# Editing an antibody Fv against a BON domain protein

The target, a BON domain-containing protein from Roseiarcus fermentans, presents a chemically mixed site. Its helices and loops place aromatic and aliphatic side chains among amides and charges of both signs, so a binder must cover nonpolar surface without leaving buried polar groups unpaired. All structures and outcomes here are computed, and none comes from a binding measurement.

Target: MTDLGTQVANALHWNLAIPRHRVTAEEKQGLVVLQGVVELDQQKFCAEATARRVPGVVDVRNEIAVRDVNRLVGARREET

Starting Fv: VH: QVQLQQSGAELVRPGTSVKVSCKASGYTFTSHLIEWIKQRPGQGLEWIGVILPKYGRTNYNEKFRVKATLTADKSSSTAYMQLSSLTSDDSAVYFCARAAGNYWGQGTLVTVSA VL: DIVMTQAAPSVPVTPGESVSISCRSSKSLVYSDGNAHLFWFLQRPGQSPQVLIYRVSSRYSGVPDRFSGSGSGTAFTLRISRVEAEDVGVYYCMQIDGGILTFGSGTRLEIK

The predicted pose of the binder on its target:
């Protein structure tokens, strides 16, 4: 039997609307904490909705950060 | 006890708008997703979109992104779906449902007739 | 977009016998543990849909053990053993991918 944390992680992994390997989930007693960095606020919401649809999830704390893709690209160029 | 009570049947004319309500009770309204689903007479189920009342955030089936607008009123524990520019293709039963909980509203029949 | 296909629009059955209902996805629904977010719903006449099965094979609370789900990849099956009159209705498979819920076309179970 797959534990709830793994079920949530799998649901996030196969969700094409979420950048792969950019979001993680930790679960304890039905509470899921989402962490990571995405480029669009809609991606942050999509991750939370995905987690909340997994049976057994009681609540979600969404700690995903949203970053401006254009600012990130510019910052990397300046750092090199 | 968890309940989702939907507004009554609507008979409306083409080109107008309609707003269906879904009043929640028996749970913390702001902490659970509300899904909206369309079922045309004698046909299958079609997902319209989802709202998280805590933030008023939504995600839509692209087919319905222009047609449907989902909102929620936290003070009344009520979710709403507005359908715009109605045509006969919009005639259907519309359900609200709490996603992971297997709780469904009773359905609202919308009939679009000239 | 993922398409969920239920090839049989209806399936006749004699009470007491077993029946299988098939669902196929246009894309493989595979997770690391072999389970997918695949659901089976029953909508009895005049009622709202209800969940029977989640995660391919897990029965929802209160669902009799004569309902079982199986499958992987693109092919999934709901089996109903010892069919009873109350099992009449339309069965839908449904999947979640990309934050989008996609229902199958539905299979009506009919008593002969």
């Amino acid at each position: 039997m797959t534990d709830l944390g793994t079920q949530v992680a799998n649901a996030l992994h196969w969700n094409l609307a979420i950048p792969r390997h950019r979001v993680t989930a930790e679960e304890k007693q039905g509470l899921v904490v989402l962490q990571g960095v995405v480029e669009l606020d809609q991606q942050k919401f999509c991750a939370e909705a995905t987690a909340r649809r997994v049976p057994g999830v009681v609540d979600v704390r969404n700690e995903i950060a949203v970053r401006d893709v254009n600012r990130l690209v510019g910052a990397r160029r300046e750092e090199t | 006890q968890v309940q989702l009570q939907q507004s009554g049947a609507e008979l409306v004319r083409p080109g107008t708008s309609v707003k269906v309500s879904c009043k929640a009770s028996g749970y913390t309204f702001t902490s659970h997703l509300i899904e909206w689903i369309k079922q045309r007479p004698g046909q299958g189920l079609e997902w319209i979109g989802v709202i998280l009342p805590k933030y008023g955030r939504t995600n839509y089936n692209e087919k319905f992104r222009v047609k449907a607008t989902l909102t929620a009123d936290k003070s009344s524990s009520t979710a709403y779906m507005q359908l715009s520019s109605l045509t006969s293709d919009d005639s259907a039963v519309y359900f609200c449902a709490r996603a992971a909980g297997n709780y469904w509203g009773q359905g609202t029949l919308v009939t679009v007739s000239a | 977009d993922i398409v969920m296909t239920q090839a049989a629009p209806s399936v006749p059955v004699t009470p007491g016998e077993s029946v299988s209902i098939s669902c196929r996805s246009s894309k493989s629904l595979v997770y690391s543990d072999g389970n997918a977010h695949l659901f089976w719903f029953l909508q009895r006449p005049g009622q709202s849909p209800q969940v029977l099965i989640y995660r391919v094979s897990s029965r929802y609370s209160g669902v009799p053990d004569r309902f079982s789900g199986s499958g992987s990849g693109t092919a999934f099956t709901l089996r109903i053993s010892r069919v009873e009159a109350e099992d009449v209705g339309v069965y839908y498979c449904m999947q979640i991918d990309g934050g989008i819920l996609t229902f199958g076309s539905g299979t009506r179970l009919e008593i002969k």

Binder residues are marked HC (heavy chain) or LC (light chain), and unmarked residues belong to the target. Numbering runs sequentially along each chain and follows no antibody scheme.

## LC G98D + LC L101F

These edits add an acid and an aromatic ring to CDR-L3. The starting design cannot be placed reliably on the target, so neither old residue has known contacts. The binder bearing both edits is predicted to underperform it. Placement remains uncertain, leaving no structural explanation, and the pair is dropped.

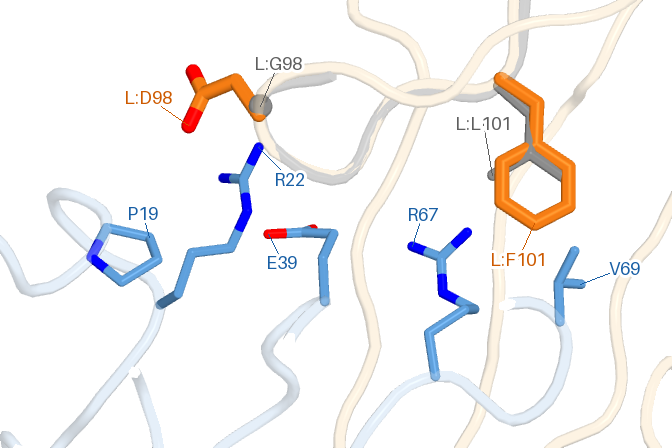
LC G98D + LC L101F, overlaid on the starting binder near target Pro19, Arg22 and Glu39, with old side chains gray, new ones orange and target residues blue. Throughout, dashed lines are the polar contacts of just the one model drawn; the text goes by what most predictions agree on, which may be fewer bonds.

## HC L33A + LC G98Q

HC Leu33 in CDR-H1 shrinks and LC Gly98 gains an amide, again with no established contacts. This mutant should bind less avidly than the starting design. Its position is also unresolved, so the loss cannot be traced to either edit, and neither is kept.

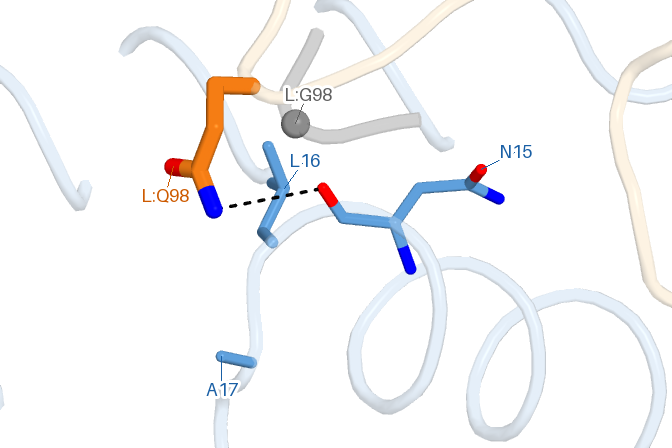
LC G98Q with target Asn15, Leu16 and Ala17.

## HC L52T

HC Leu52 in CDR-H2, whose partners are likewise unknown, becomes a smaller, more polar threonine. Predicted affinity goes down. Lost nonpolar surface is a possible cause, though no dependable pose supports it. The leucine stays.

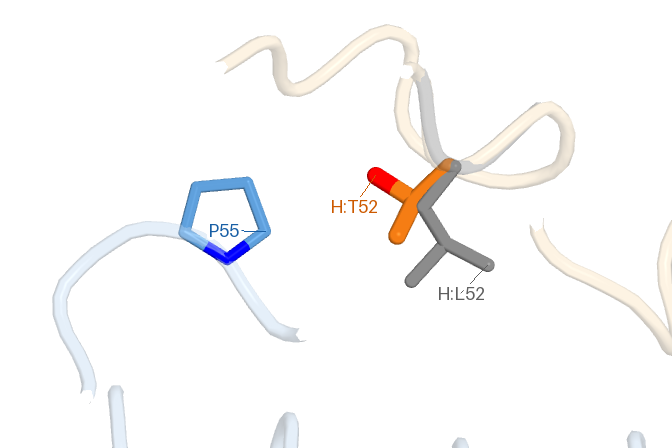
HC L52T, overlaid on the starting binder near target Pro55.

## HC S31R

A long, cationic side chain replaces HC Ser31, a CDR-H1 residue with no assigned contacts. Against the starting design, predicted binding is stronger, and a defined pose emerges. HC Arg31 lies against target Asp59 and forms a salt bridge with it, while its backbone hydrogen-bonds to Arg52. The charge pair probably helps fix the binder's orientation. This variant becomes the best design so far.

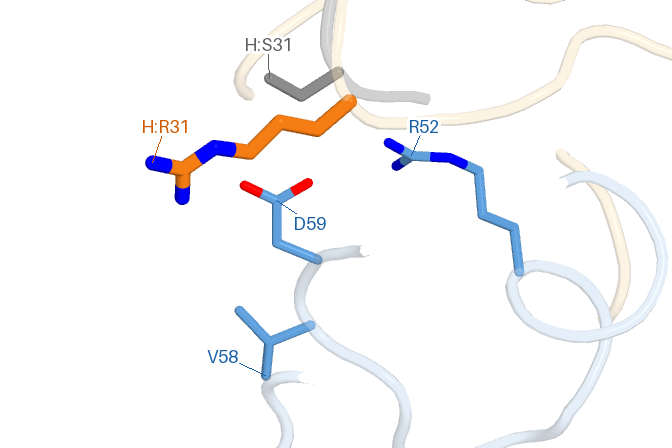
HC S31R with target Arg52, Val58 and Asp59.

## HC Y55R

HC Tyr55 in CDR-H2 only grazes target Glu48. The binder bearing arginine here is predicted to perform like the best design so far. Despite the nearby acid, HC Arg55 finds no lasting partner. Hydrogen bonds appear elsewhere, from LC Arg55 to Gln7 and from the LC Gly99 backbone to Arg53, without net benefit. The edit is not kept.

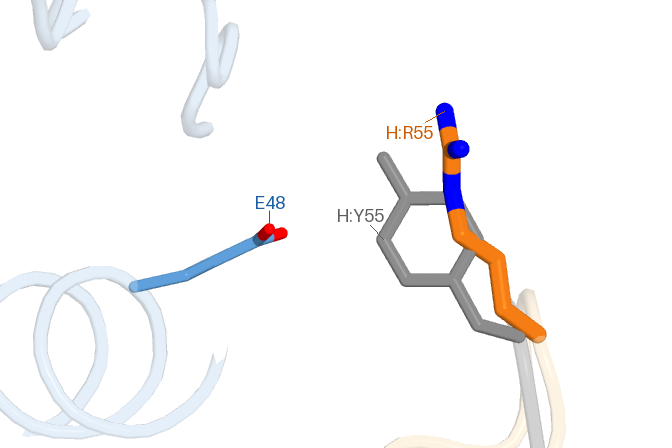
HC Y55R with target Glu48.

## HC G101Y + LC D97N + LC G99F

HC Gly101 in CDR-H3 has no stable contact. In CDR-L3, LC Asp97 brushes target Trp14 and Leu16, and LC Gly99 brushes Asn15 and Arg53. The triple mutant should bind far more avidly than the best design so far.

LC Phe99 rests against Gln42, Phe45, Cys46 and Ala49, with a backbone hydrogen bond to Arg53. LC Asn97 meets Leu16 and hydrogen-bonds to its backbone, while HC Tyr101 lightly contacts Arg53. Nearby, HC Ala99 and HC Ala100 settle against Arg53 and Pro55, and LC His37 shifts from Ala11 to Val54. Added burial and a neutral amide beside a leucine could both help, but their shares are unresolved. All three edits are carried forward.

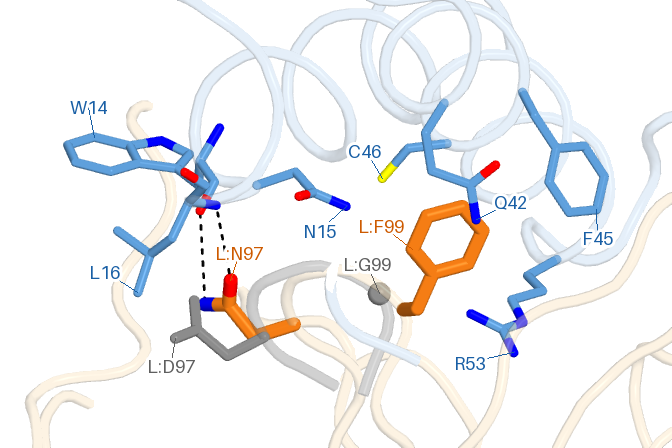
LC G99F + LC D97N with target Trp14, Leu16, Phe45, Cys46 and Arg53.

## HC E35S + LC V30I + LC F99L

HC Glu35 forms a salt bridge with target Arg53, LC Val30 in CDR-L1 skims Trp14, and LC Phe99 covers the helix around Cys46. Predicted affinity for this variant falls sharply, and the pose becomes unreliable. Removing the counter-charge to Arg53 is a plausible cause, although the edits are not tested separately. All are discarded.

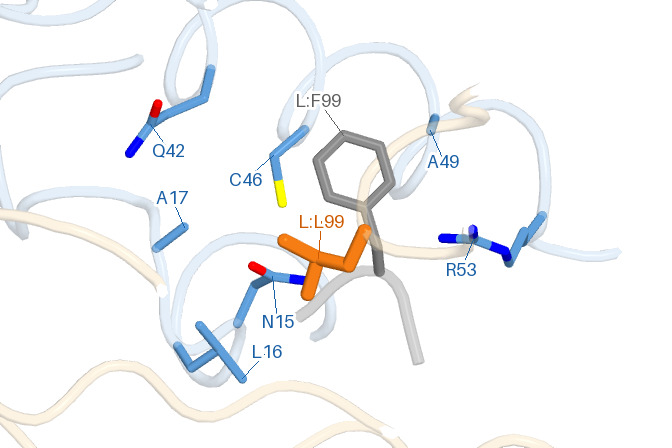
LC F99L with target Gln42, Cys46, Ala49 and Arg53.

## HC A100S + HC Y101D

In CDR-H3, HC Ala100 sits against target Pro55 and HC Tyr101 lightly touches Arg53. Relative to the best design so far, predicted binding is much weaker.

HC Ser100 hydrogen-bonds to the Arg53 backbone, but HC Asp101 only skirts Arg52, Pro55 and Gly56, and HC Ala99 loses its contact with Arg53. New light-chain hydrogen bonds to Gln7 and Arg53 do not compensate. Polar groups near Pro55 may cost more to desolvate than they return. The pair is dropped.

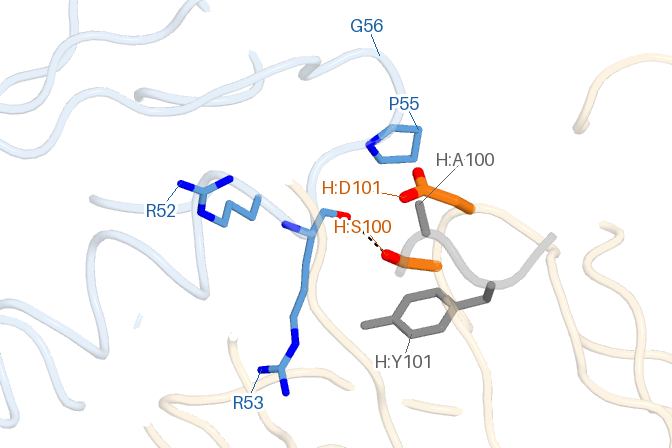
HC A100S + HC Y101D with target Arg52, Arg53, Pro55 and Gly56.

## HC A100P + LC V30Y

HC Ala100 contacts target Pro55, and LC Val30 lies at the edge of Trp14. The binder bearing both edits is predicted to outperform the best design so far. The new residues make much the same contacts as the old, while HC Asn59 gains a hydrogen bond to Gln42. Proline may stiffen CDR-H3 while keeping a nonpolar face toward Pro55, but the contacts do not establish a cause. Both edits are retained.

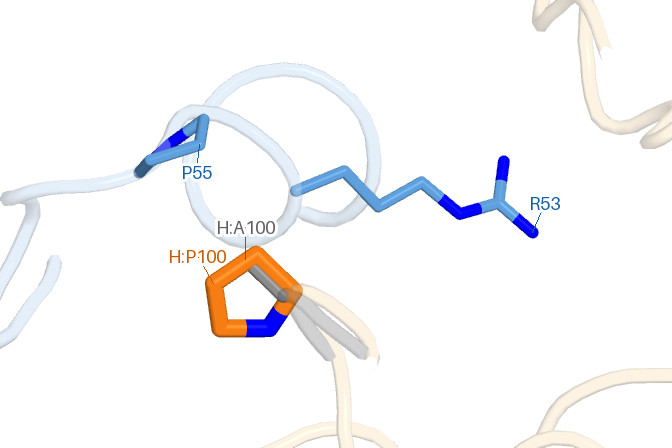
HC A100P with target Arg53 and Pro55.

## HC R57E

HC Arg57 in CDR-H2 forms a salt bridge with target Asp41, hydrogen-bonds to Gln42 and leans on Phe45. The charge-reversed mutant should bind about as well as the best design so far. HC Glu57 keeps the Phe45 contact but sits near the like-charged Glu48, and HC Leu33 also reaches Phe45. The arginine's polar contacts apparently contribute little overall. The edit is not adopted.

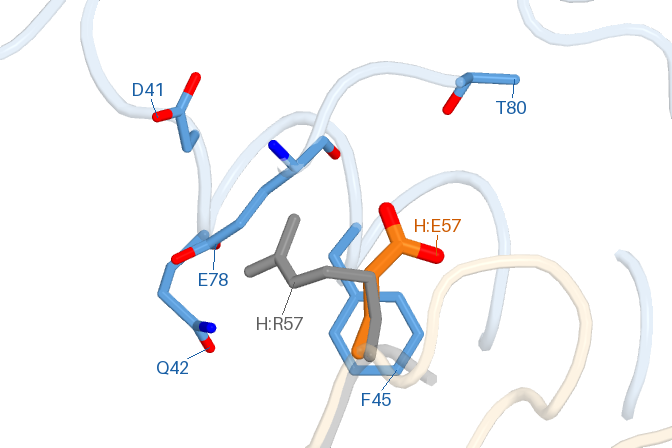
HC R57E with target Asp41, Gln42 and Phe45.

## HC N59D + HC Y101F

HC Asn59 hydrogen-bonds to target Gln42, and in the current design HC Tyr101 hydrogen-bonds to Arg53. Predicted affinity for this variant drops steeply.

Both bonds disappear: HC Asp59 lies against Phe45, and HC Phe101 has no persistent contact. HC Leu33 and the LC Phe99 backbone also disengage from Arg53. The missing hydroxyl could loosen the network around that arginine, and a carboxylate against Phe45 could add a penalty. Neither edit is kept.

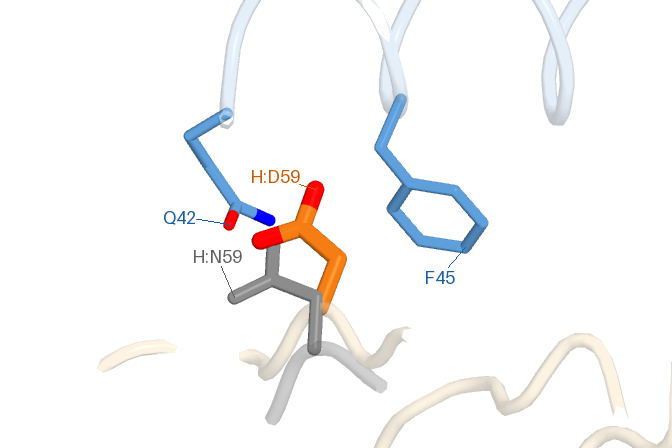
HC N59D with target Gln42 and Phe45.

## HC L33Y + LC N97M + LC I100V

HC Leu33 nestles among target Ala49, Arg52 and Arg53. LC Asn97 touches Leu16 and hydrogen-bonds to the Trp14 and Leu16 backbones, while LC Ile100 grazes Arg53. Compared with the best design so far, predicted binding is far weaker, with no trustworthy pose. Tyrosine may crowd the leucine's space, and methionine cannot replace the amide's hydrogen bonds. The set is discarded.

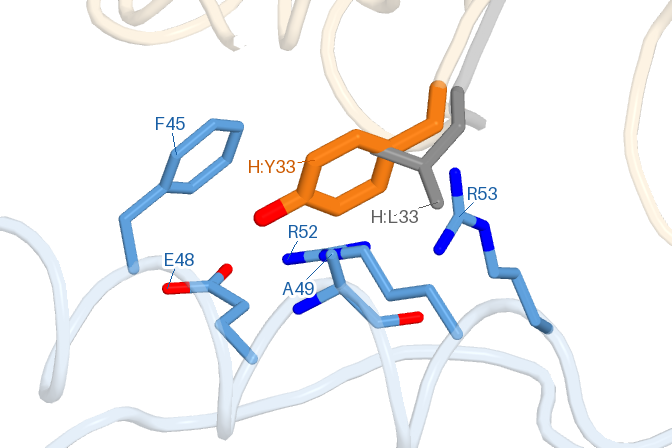
HC L33Y, overlaid on the earlier complex with target Phe45, Ala49, Arg52 and Arg53.

## LC F99G

This reversion removes a ring that contacts target Gln42, Phe45 and Cys46, at a position whose backbone bonds to Arg53. The binder bearing it is predicted to match the best design so far.

The backbone bond survives, LC Asp33 reaches Thr2, and HC Arg57 loses its salt bridge to Asp41. The ring therefore seems dispensable in this background, which points toward the accompanying edits in the earlier G99F gain and F99L loss. LC Phe99 nevertheless stays.

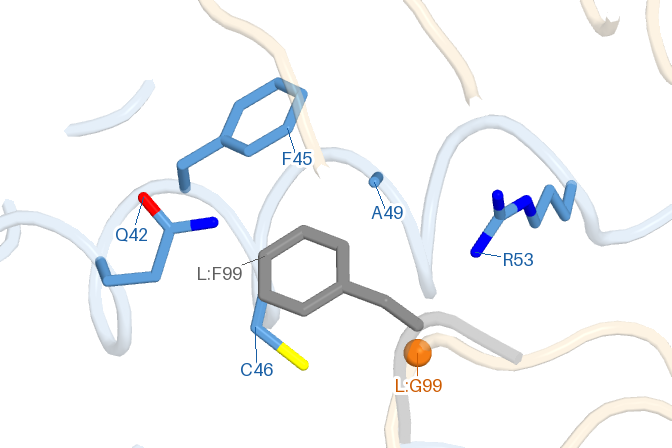
LC F99G with target Gln42, Phe45, Cys46 and Arg53.

## LC H37Q + LC Y54H

LC His37 in CDR-L1 makes slight contact with target Arg53 and Val54, and the framework residue LC Tyr54 rests on Pro55. This mutant should bind more avidly than the best design so far. LC Gln37 brushes Ala11 and LC His54 keeps the Pro55 contact, while HC Thr58 and HC Asn59 lose hydrogen bonds to Gln42. These changes do not explain the gain. Both edits are carried forward.

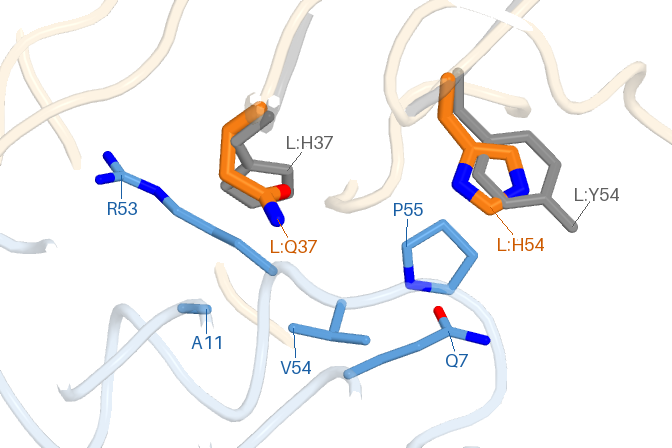
LC Y54H + LC H37Q with target Ala11, Arg53, Val54 and Pro55.

## LC S32V + LC D33M + LC G98L

LC Ser32 and LC Asp33 in CDR-L1 lightly touch target Trp14 and Asn10, respectively, and the LC Gly98 backbone hydrogen-bonds to Asn15. Predicted affinity for this more hydrophobic variant goes down.

LC Val32 meets Trp14 more fully, LC Leu98 keeps the backbone bond, and LC Met33 finds no partner. LC Phe99 gains contact with Asn15 and HC Thr58 with Gln42, but LC Asn97 loses Leu16 and LC Arg55 loses its bond to Gln7. The added bulk may reposition the loops at a net cost. The edits are dropped.

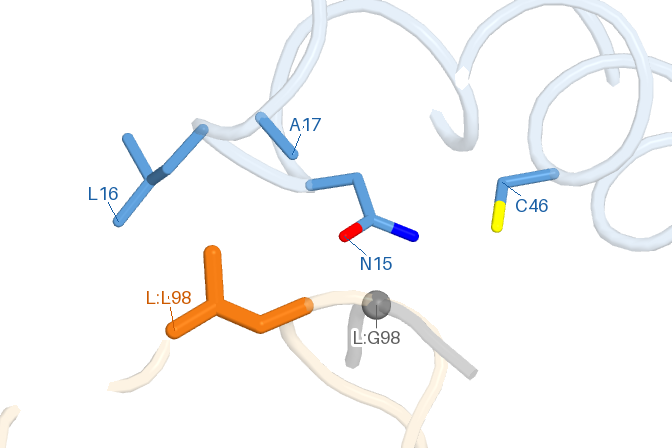
LC G98L with target Asn15, Leu16, Ala17 and Cys46.

## HC E35P + HC L52D + LC S32P

HC Glu35 pairs with target Arg53, HC Leu52 lies against Phe45, Glu48 and Arg52, and LC Ser32 skims Trp14. Against the best design so far, predicted binding is much weaker, and the binder can no longer be placed with confidence. The edits remove a salt bridge, put an acid near Glu48 and introduce prolines that may distort the backbone. Any of these could be responsible, and no edit is kept.

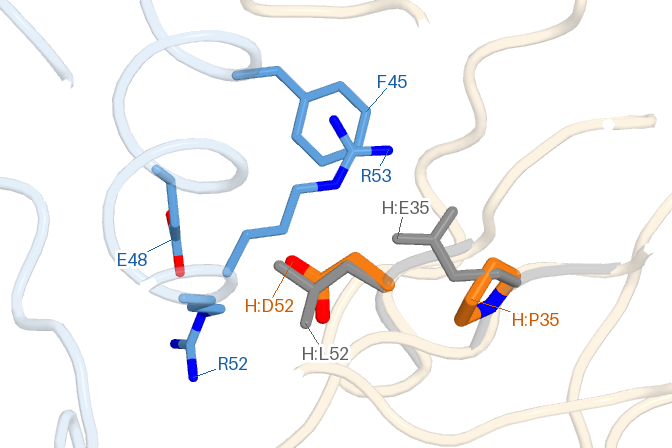
HC L52D + HC E35P, overlaid on the earlier complex with target Phe45, Glu48, Arg52 and Arg53.

## HC R57G + LC I100N

HC Arg57 forms a salt bridge with target Asp41 and contacts Phe45, while LC Ile100 just reaches Arg53. The binder bearing both edits is predicted to outperform the best design so far.

HC Gly57 only grazes Phe45, and LC Asn100 has no stable contact. However, HC Val50 now meets Phe45, and HC Thr58 and HC Asn59 regain their bonds to Gln42. LC Asn97 loses side-chain contacts with Leu16, and LC Gly98 its bond to Asn15. Glycine may let CDR-H2 settle against the helix, though its effect is not isolated. Both edits are retained.

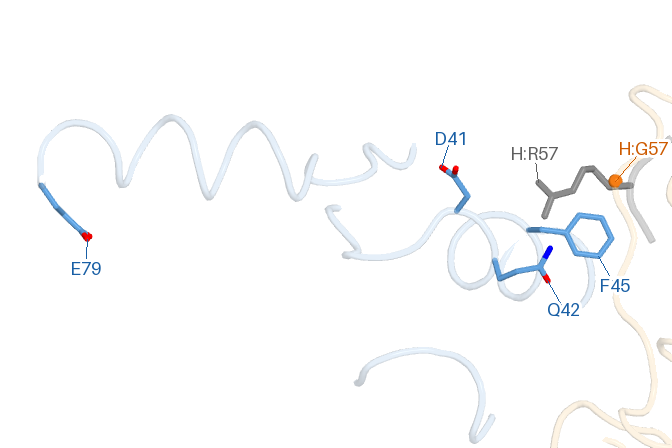
HC R57G with target Asp41, Gln42 and Phe45.

## The final design

This last variant is the best overall, with a confidently modelled interface and far stronger predicted binding than the start. It carries HC S31R + R57G + A100P + G101Y and LC V30Y + H37Q + Y54H + D97N + G99F + I100N.

Final Fv: VH: QVQLQQSGAELVRPGTSVKVSCKASGYTFTRHLIEWIKQRPGQGLEWIGVILPKYGGTNYNEKFRVKATLTADKSSSTAYMQLSSLTSDDSAVYFCARAPYNYWGQGTLVTVSA VL: DIVMTQAAPSVPVTPGESVSISCRSSKSLYYSDGNAQLFWFLQRPGQSPQVLIHRVSSRYSGVPDRFSGSGSGTAFTLRISRVEAEDVGVYYCMQINGFNLTFGSGTRLEIK

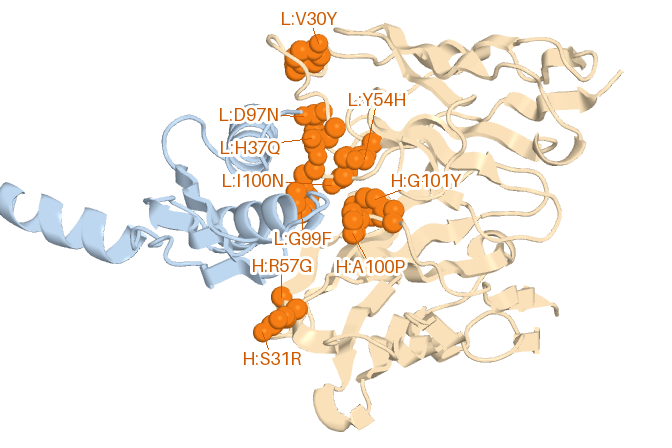
The final complex, with the target pale blue, the binder pale orange and side chains that differ from the start shown as orange spheres.

## What the target wants from a binder

The predictions favor an interface centered on target Arg53, with an acid at HC 35, a hydrogen-bonding tyrosine at HC 101, leucine at HC 33 and a backbone bond from LC 99. They also favor arginine at HC 31 opposite Asp59, the only gain isolated to a single edit.

Around this core, the preferred designs cover Phe45 with aliphatic residues at HC 50 and HC 52, and face Pro55 with proline at HC 100 and a ring at LC 54. Neutral amides suit HC 59 beside Gln42 and LC 97 beside Leu16. HC 57 needs no positive charge, and LC 99 tolerates loss of its ring.

The predictions argue against removing HC Glu35, resizing HC Leu33, making HC 52 polar, replacing HC Tyr101, adding an acid at HC 59 or substituting LC Gly98. Most of these cautions rest on combined edits, so they are less certain for any one position.